# Reshaping a nanobody against the UPF0235 protein Arcve_1935

The target, Arcve_1935 from Archaeoglobales: MKIRDAIKAASNGVYISIEVTPNSKQSCVYGYNEWRKSIAVRVKAPPKGGKANAEIVELFSKIFRKKVEIVKGHTSSQKVIFVHSASPQEVESLLVKSLEK

The starting nanobody: QVQLVESGGGSVQAGGSLRLSCAASGTISRILIMGWFRQAPGKEREGVAALNLRDGDPYYADSVKGRFTVSLDNAKNTVYLQMNSLKPEDTALYYCAAQVRPPPGSSYRLTPRYWGQGTQVTVSA

Modelled complex:
């Protein structure tokens, strides 16, 4: 499993590709889609109305303890988030911890 | 456990078509994504196409978009890969793969993945 392929370095943070499943019983990172090279994420909110996007930002902000924003795919299950002031190694480590529970 | 059995590989001339099948058995209710990888001699295995079984959302690698179609027969628990307008560079061993959610009560660590044995596709110029 090459979770690192979902992470792209930038000058002051990292981009992470994610695939979101809405209408779930819980909000968590739960896997990795190797075809799309995207972190699998589930959220409680429905897919429309902006609530899923807010839940995603809250979830990842807590995981990374950094500012997080959605930069691509605001209306798609395929999204890119940006994690401010983070390195790829730091982000990969925290994502692995989240998958271990 | 999930078992995957591929079929439908073979030899065809450039411009031809083939349809691959992947029949799933076992604990198939846990399958989240089914799809296809391929590996040519001396190259890394690459994702080709996949289908999210919850919502039917397909994925295609850029190299196969417009030529390959992935689909599901729910009654047979079988995923198909229709390959049209085949090119010599499509020559590879094609593997079916399934990503499966962990059993209830298990720790969330990774989505387990199961593989078929592979089926050869050879495209002549």
């Amino acid at each position: 499993m090459k979770i690192r392929d979902a992470i792209k370095a930038a000058s002051n943070g990292v981009y992470i590709s994610i695939e979101v499943t809405p209408n779930s019983k819980q909000s968590c990172v739960y896997g990795y889609n190797e075809w799309r090279k995207s972190i699998a994420v589930r959220v409680k909110a429905p897919p429309k109305g902006g609530k899923a996007n807010a839940e995603i930002v809250e979830l990842f902000s807590k995981i990374f303890r950094k500012k997080v924003e959605i930069v691509k795919g605001h209306t798609s299950s395929q999204k890119v988030i940006f994690v401010h002031s983070a390195s790829p190694q730091e982000v990969e480590s925290l994502l692995v911890k989240s998958l271990e529970k | 456990q999930v078992q995957l059995v591929e079929s439908g590989g073979g030899s065809v001339q450039a411009g031809g078509s083939l349809r691959l099948s992947c029949a799933a058995s076992g604990t198939i209710s846990r399958i989240l994504i089914m799809g296809w990888f391929r590996q040519a001699p001396g190259k890394e295995r690459e994702g080709v196409a996949a289908l999210n079984l919850r919502d039917g959302d397909p994925y295609y690698a850029d190299s196969v978009k417009g030529r390959f179609t992935v689909s599901l027969d729910n009654a047979k628990n079988t995923v198909y890969l229709q390959m049209n307008s085949l090119k010599p560079e499509d020559t590879a061993l094609y593997y079916c793969a399934a990503q499966v959610r962990p059993p209830p009560g298990s720790s969330y660590r990774l989505t387990p993945r199961y593989w078929g044995q592979g089926t050869q596709v050879t495209v002549s110029a």

The site centres on target residues Y30 to R36, where a strand runs into a loop. Target W35 lies among binder I33, F37, A50, Y59 and A97, while target R36 forms a salt bridge with binder D57 and a hydrogen bond with the backbone of binder P58. The binder's CDR3 reaches target Y30, Y32 and E34, and the helical residues L99 and E100.

All structures and outcomes here are model predictions, and none is an experimental finding. Numbering is sequential along each chain, with no antibody scheme applied. Every change is made in the binder, and each trial is compared with the working design, the best up to that point.

## Trial 1: M34->V and R54->P

With M34->V in CDR1 and R54->P in CDR2, the design is superior by the score, and both are kept. Binder position 34 only grazes target W35 before and after, and position 54 has no stable contact either way. The gains lie elsewhere: binder N52 now hydrogen bonds to target E19 and N33, and binder L110 rests against target L99. Valine and proline both restrict the backbone and may steady the loops, though their contributions cannot be separated.

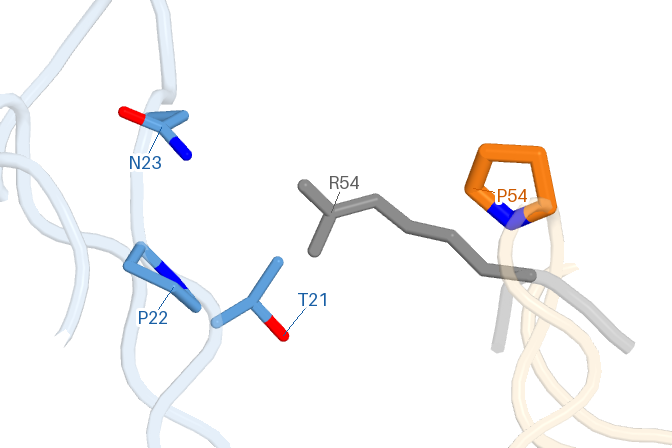
R54->P near target T21, P22 and N23, with the old side chain in gray, the new one in orange and target residues in blue. Here and below, any dashes link polar atoms that lie close in one sampled model; some don't hold up in repeat predictions, and the text doesn't count them.

## Trial 2: N52->Y and P58->D

The CDR2 pair N52->Y and P58->D is far inferior by the score. Binder N52 bonds to target E19 and N33, and the P58 backbone to target R36, but the variant has no reliable placement from which to read new contacts. Tyrosine's bulk or the loss of proline's rigidity could be responsible.

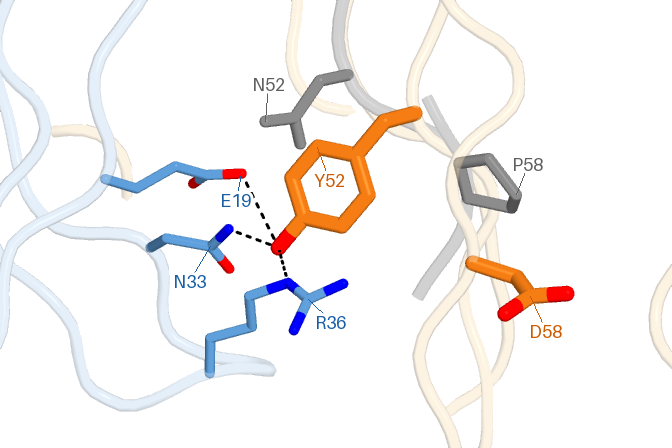
N52->Y and P58->D with target E19, N33 and R36.

## Trial 3: P102->L and R113->A

Changing P102->L and R113->A in CDR3 gives a design superior by the score, and both carry forward. Binder position 102 makes no lasting contact as either residue. A113 gives up the salt bridge to target E34, but binder R45 forms one instead, at the price of approaching the similarly charged target K2. Binder Y59 gains a hydrogen bond to the target W35 backbone, while binder N52 loses target N33. The arginine at 113 seems dispensable, perhaps because E34 finds another partner.

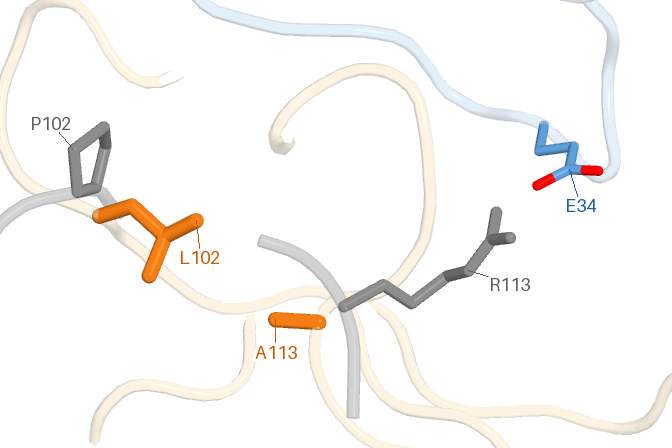
R113->A and P102->L, with target E34.

## Trial 4: P58->T

On its own, P58->T in CDR2 is far inferior by the score. Threonine keeps the backbone hydrogen bond to target R36, and binder L32 even gains contact with target Y30, so the contacts do not explain the drop. Proline may matter because its ring holds CDR2 in shape.

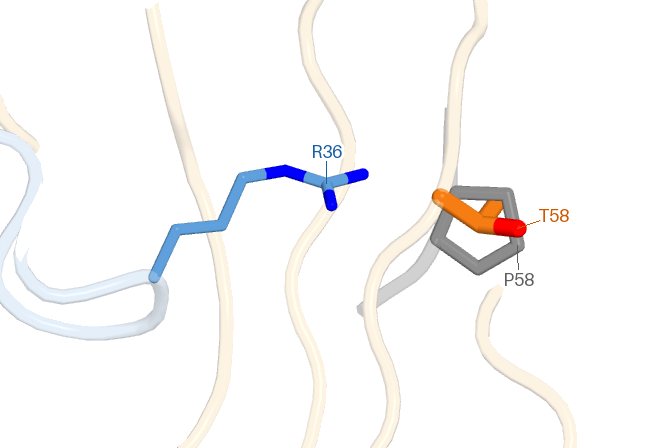
P58->T beside target R36.

## Trial 5: N52->W

N52->W in CDR2 leaves the design far inferior by the score. The hydrogen bond to target E19 gives way to ring contacts with target E19, Y30 and A40, and the binder shifts. Binder D57 comes close to target E19, acid against acid, while the bridge from binder R45 to target E34 and the bond from binder Y59 to target W35 disappear. A large ring appears to displace the binder where a small amide fits.

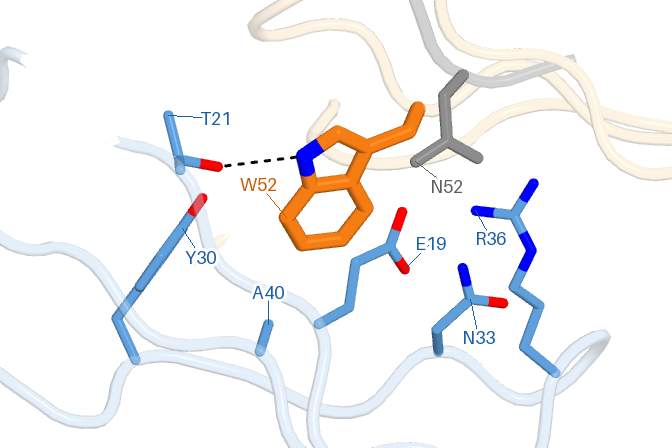
N52->W among target E19, Y30, N33 and A40.

## Trial 6: G35->L and A50->L

Together, G35->L in CDR1 and A50->L in CDR2 are far inferior by the score, and the complex cannot be modelled with confidence. In the working design, binder G35 brushes target W35 and binder A50 sits against it. These tiny residues probably leave the hollow that the tryptophan occupies, and two leucines would crowd it.

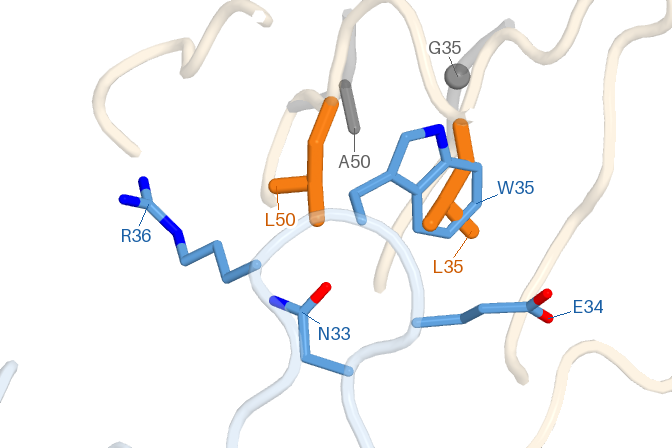
A50->L and G35->L near target N33 to R36, with the variant laid onto the earlier design's pose.

## Trial 7: R101->L and P112->S

The design carrying R101->L and P112->S in CDR3 is far inferior by the score. L101 removes a positive charge near target R42 and makes no stable contact. S112 trades proline's packing against target E34 and W35 for a hydrogen bond to E34. The binder moves, gaining contact between its L110 and target G31 but losing the salt bridges from its R45 and D57 to target E34 and R36. Lost packing on W35 is a plausible cause, although neither change is isolated.

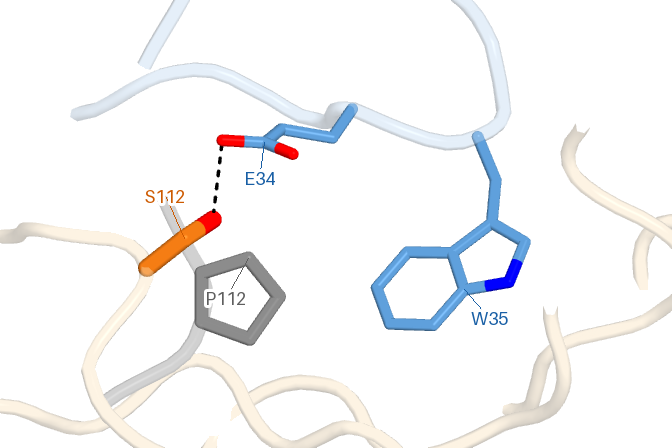
P112->S beside target E34 and W35.

## Trial 8: S107->R

S107->R in CDR3 is superior by the score and joins the working design. Neither serine nor arginine holds a steady contact, so the benefit looks indirect. Target Y30 gains a hydrogen bond from the binder L102 backbone and packing from binder L32 and R109, and binder R45 leaves the like charge of target K2. Binder L110 loses target I3, and binder P112 loses target E34. The loop seems to settle more closely around Y30.

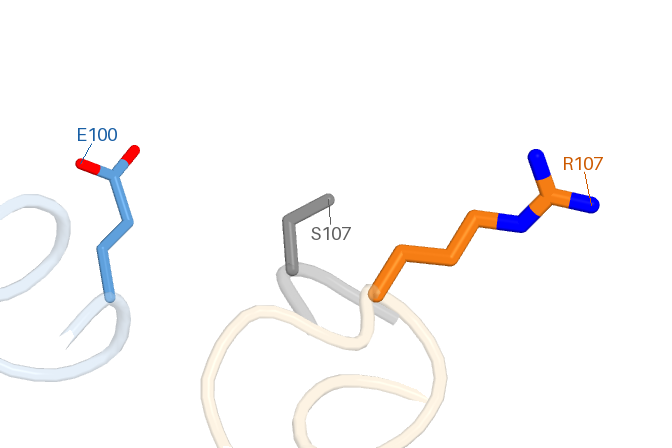
S107->R near target E100.

## Trial 9: A50->W and L102->V

Combining A50->W in CDR2 with L102->V in CDR3 is far inferior by the score. No dependable pose emerges, so the fate of binder A50's contact with target W35 and binder L102's bond to target Y30 is unknown. Both variants that enlarge position 50 behave this way, which suggests crowding of W35, though each includes a second change.

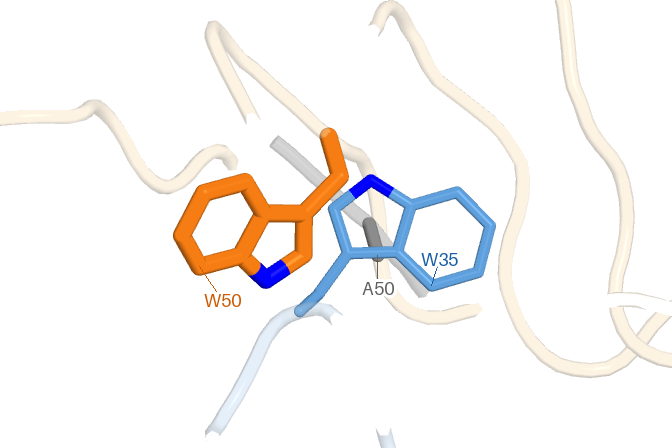
A50->W beside target W35.

## Trial 10: S106->G and Y108->P

With S106->G and Y108->P in CDR3, the result is far inferior by the score. Binder position 106 stays free of the target, while P108 lies against target L99 and E100, where Y108 has no persistent contact. Binder P112 regains target E34. However, binder L102 and R109 both release target Y30, and R109 loses its backbone pairing with target Y32. The loop appears to exchange its hold on the strand for a less useful touch on the helix.

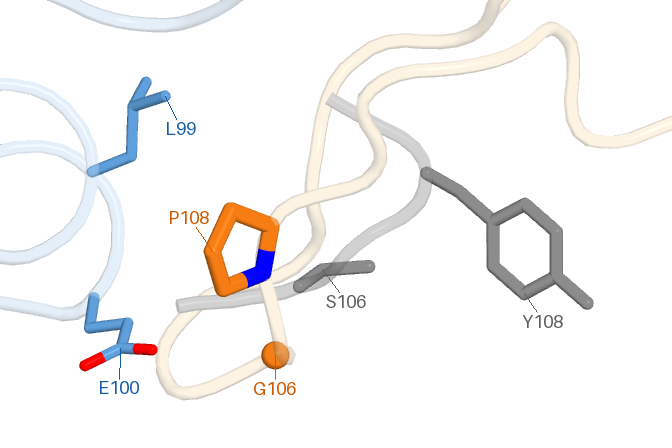
Y108->P and S106->G near target L99 and E100, with the old binder laid onto the new pose.

## Trial 11: R101->L and Y108->P

R101->L with Y108->P, both in CDR3, is inferior by the score. Binder L101 just reaches target R42, without arginine's charge repulsion, and binder P108 meets target L99. The same links from binder L102 and R109 to target Y30 and Y32 are lost. The setback is smaller than in trial 10, possibly because the repulsion is relieved, though trial 7 shows that L101 does not ensure a gain.

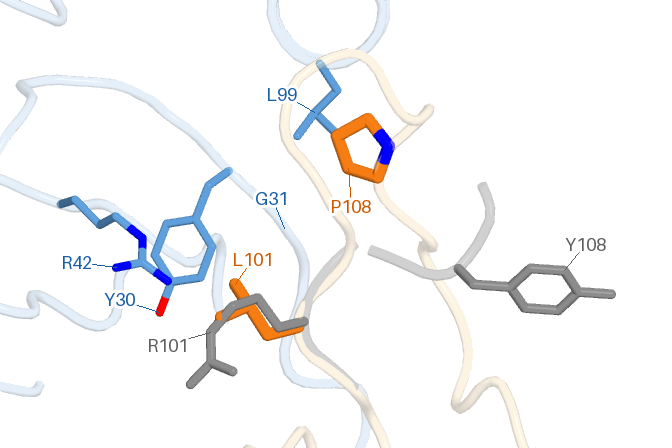
Y108->P and R101->L with target Y30, G31, R42 and L99, the old binder laid onto the new pose.

## Trial 12: P104->R and S106->G

By the score, the CDR3 pair P104->R and S106->G is far inferior. Binder P104 lightly touches target K101, whereas R104 and G106 have no settled contacts. Binder P112 recovers target E34, but binder L102 and R109 again let go of target Y30 and Y32. Removing a proline and adding a glycine could each make the loop too flexible.

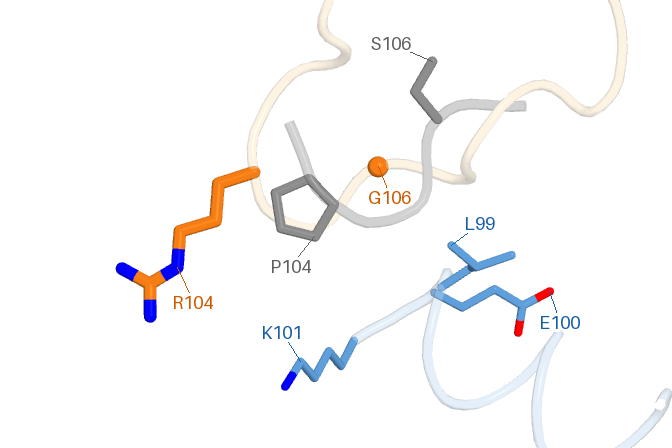
P104->R and S106->G near target L99, E100 and K101.

## Trial 13: P58->T and S106->G

Pairing P58->T in CDR2 with S106->G in CDR3 proves far inferior by the score. Binder T58 retains the backbone bond to target R36, G106 skims target K101, and P112 touches target E34. The L102 and R109 links to target Y30 and Y32 vanish, as in every variant with G106. Since T58 alone is already very costly, the glycine's share is uncertain.

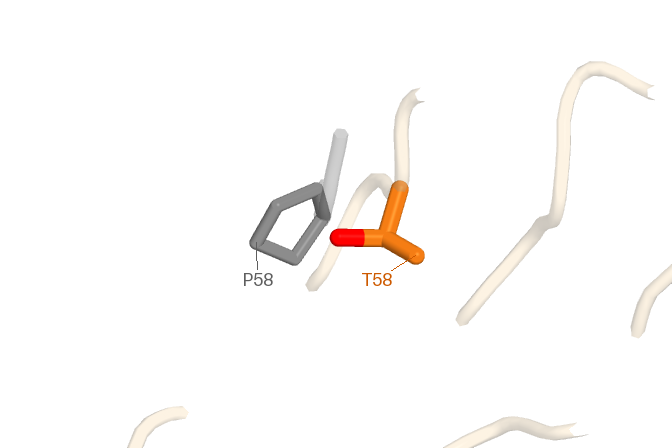
P58->T, with no target residue close enough to be drawn.

## Trial 14: P103->R and Y108->P

The CDR3 changes P103->R and Y108->P come out far inferior by the score. Binder position 103 has no regular target partner before or after, and P108 again leans on target L99 and E100. Binder L102 and R109 lose their hold on target Y30 and Y32. Taking a proline from one place and adding one at another probably reshapes the loop.

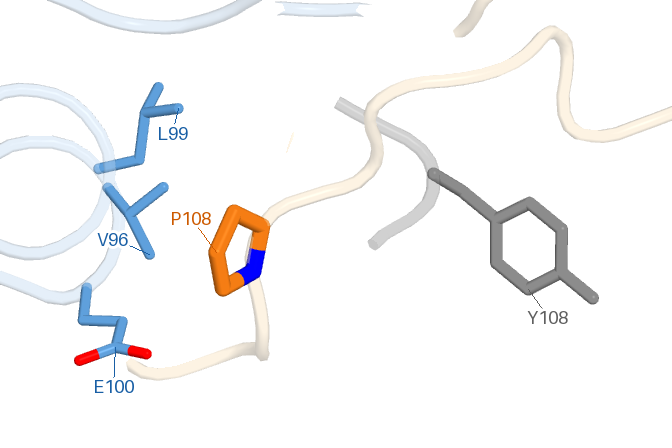
Y108->P near target V96, L99 and E100, with the old binder laid onto the new pose.

## Trial 15: Y108->P

Y108->P alone is far inferior by the score. The proline gains target L99 and E100, binder R45 returns toward target K2, and binder L102 and R109 lose target Y30 and Y32. This change is therefore enough to produce the losses seen in trials 10, 11 and 14. Proline restricts backbone angles and lacks an amide hydrogen, so it may prevent neighbouring R109 from lining up with the target strand.

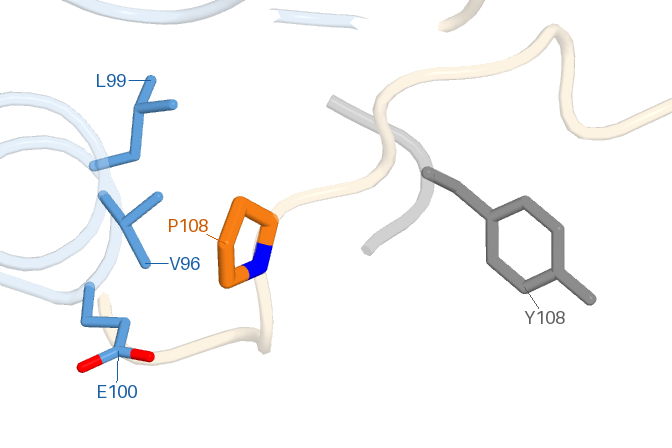
Y108->P with target V96, L99 and E100, the old binder laid onto the new pose.

## Trial 16: P103->R

Taken singly, P103->R is far inferior by the score. Neither residue engages the target steadily, yet adjacent binder L102 loses its backbone bond to target Y30, while binder P112 picks up target E34. The proline likely acts by positioning its neighbour's backbone.

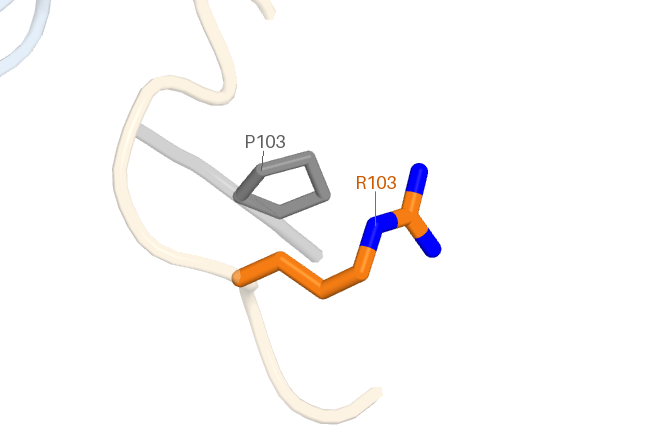
P103->R, with no target residue near enough to be shown.

## Trial 17: R30->L and P58->T

R30->L in CDR1 plus P58->T in CDR2 yields a design far inferior by the score. Binder position 30 has no stable contact either way, and T58 still bonds to target R36. The pose changes: binder T111 meets target Y32, but binder Q99 loses its bond to that residue's backbone, and binder L32 and L102 leave target Y30. Given trial 4, the drop says little about L30 itself.

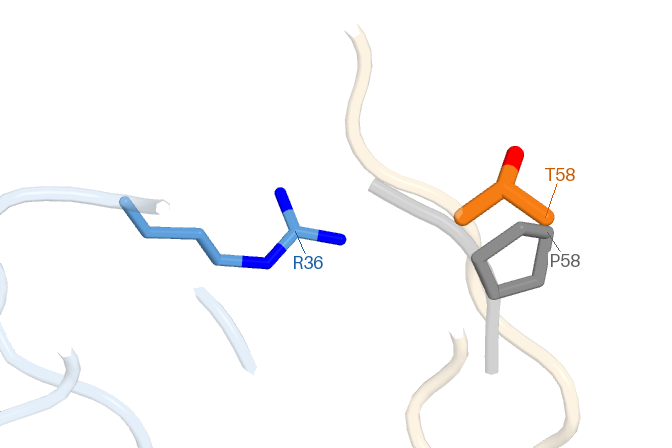
P58->T next to target R36.

## Trial 18: P104->I and T111->L

Introducing P104->I and T111->L into CDR3 makes the design far inferior by the score. Binder I104 loses the slight contact with target K101, and L111 has no hydroxyl to maintain threonine's hydrogen bond to target E34. Bonds from binder Y59, L102 and R109 to target W35, Y32 and Y30 go as well. Either the lost polar partner or a looser loop could account for this.

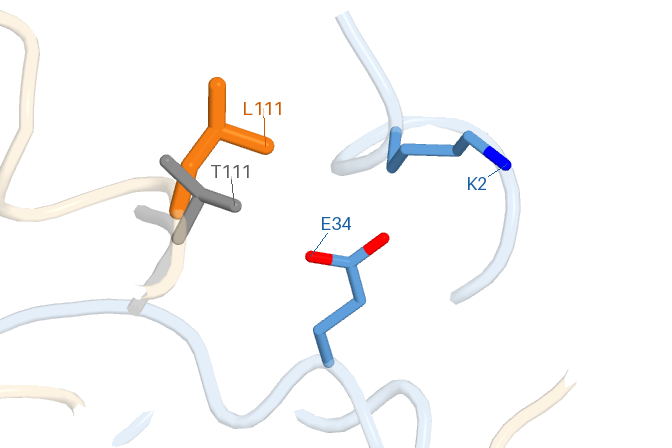
T111->L near target K2 and E34.

## Trial 19: N52->H and P104->Y

N52->H in CDR2 with P104->Y in CDR3 is far inferior by the score. Binder H52 bonds to target Y30 instead of E19, while Y104, like proline, only brushes target K101. The binder shifts, its P112 gaining target E34, its Y59 losing the bond to target W35, and its L102 and R109 leaving target Y30. Every ring tried at position 52 accompanies a displaced or uncertain pose, though only tryptophan is tested alone.

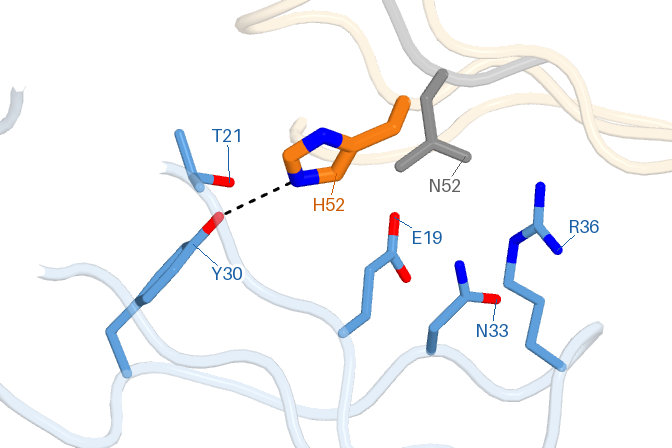
N52->H among target E19, Y30, N33 and R36.

## The resulting design

The best design is that of trial 8, carrying M34->V, R54->P, P102->L, S107->R and R113->A. It is far superior to the start by the score, and its interface is predicted with confidence.

Its sequence: QVQLVESGGGSVQAGGSLRLSCAASGTISRILIVGWFRQAPGKEREGVAALNLPDGDPYYADSVKGRFTVSLDNAKNTVYLQMNSLKPEDTALYYCAAQVRLPPGSRYRLTPAYWGQGTQVTVSA

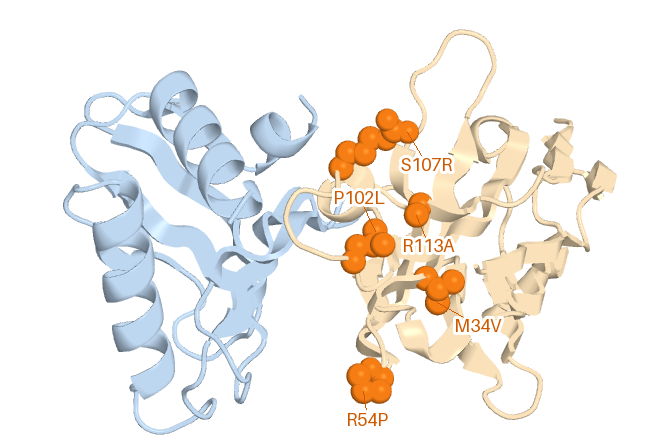
The whole final complex, with the target in pale blue, the binder in pale orange and side chains that differ from the start as orange spheres.

## What this target wants from a binder

The predictions favor a roomy, largely nonpolar pocket for target W35, lined by binder I33, F37, A50, Y59, A97 and P112. Binder positions 35 and 50 appear best kept small. Around the pocket, they favor polar partners for the target's charges: binder D57 for R36, T111 for E34, and a compact N52 for E19.

They also favor a CDR3 that lies along the target strand, with binder Q99 and R109 bonded to the Y32 backbone, the L102 backbone bonded to Y30, and L110 against G31 and L99. Binder L32 and R109 supply further packing on target Y30. Loop shape seems as important as direct contact: binder P58 and P103 are each costly to replace, and R107 helps without a steady partner. P104 and S106 are sensible to retain, though they are only changed in pairs.

The changes to avoid, on these predictions, are bulk in the tryptophan pocket, rings at binder position 52, proline at 108, and substitutions that gain a new contact while loosening the hold on target Y30 and Y32.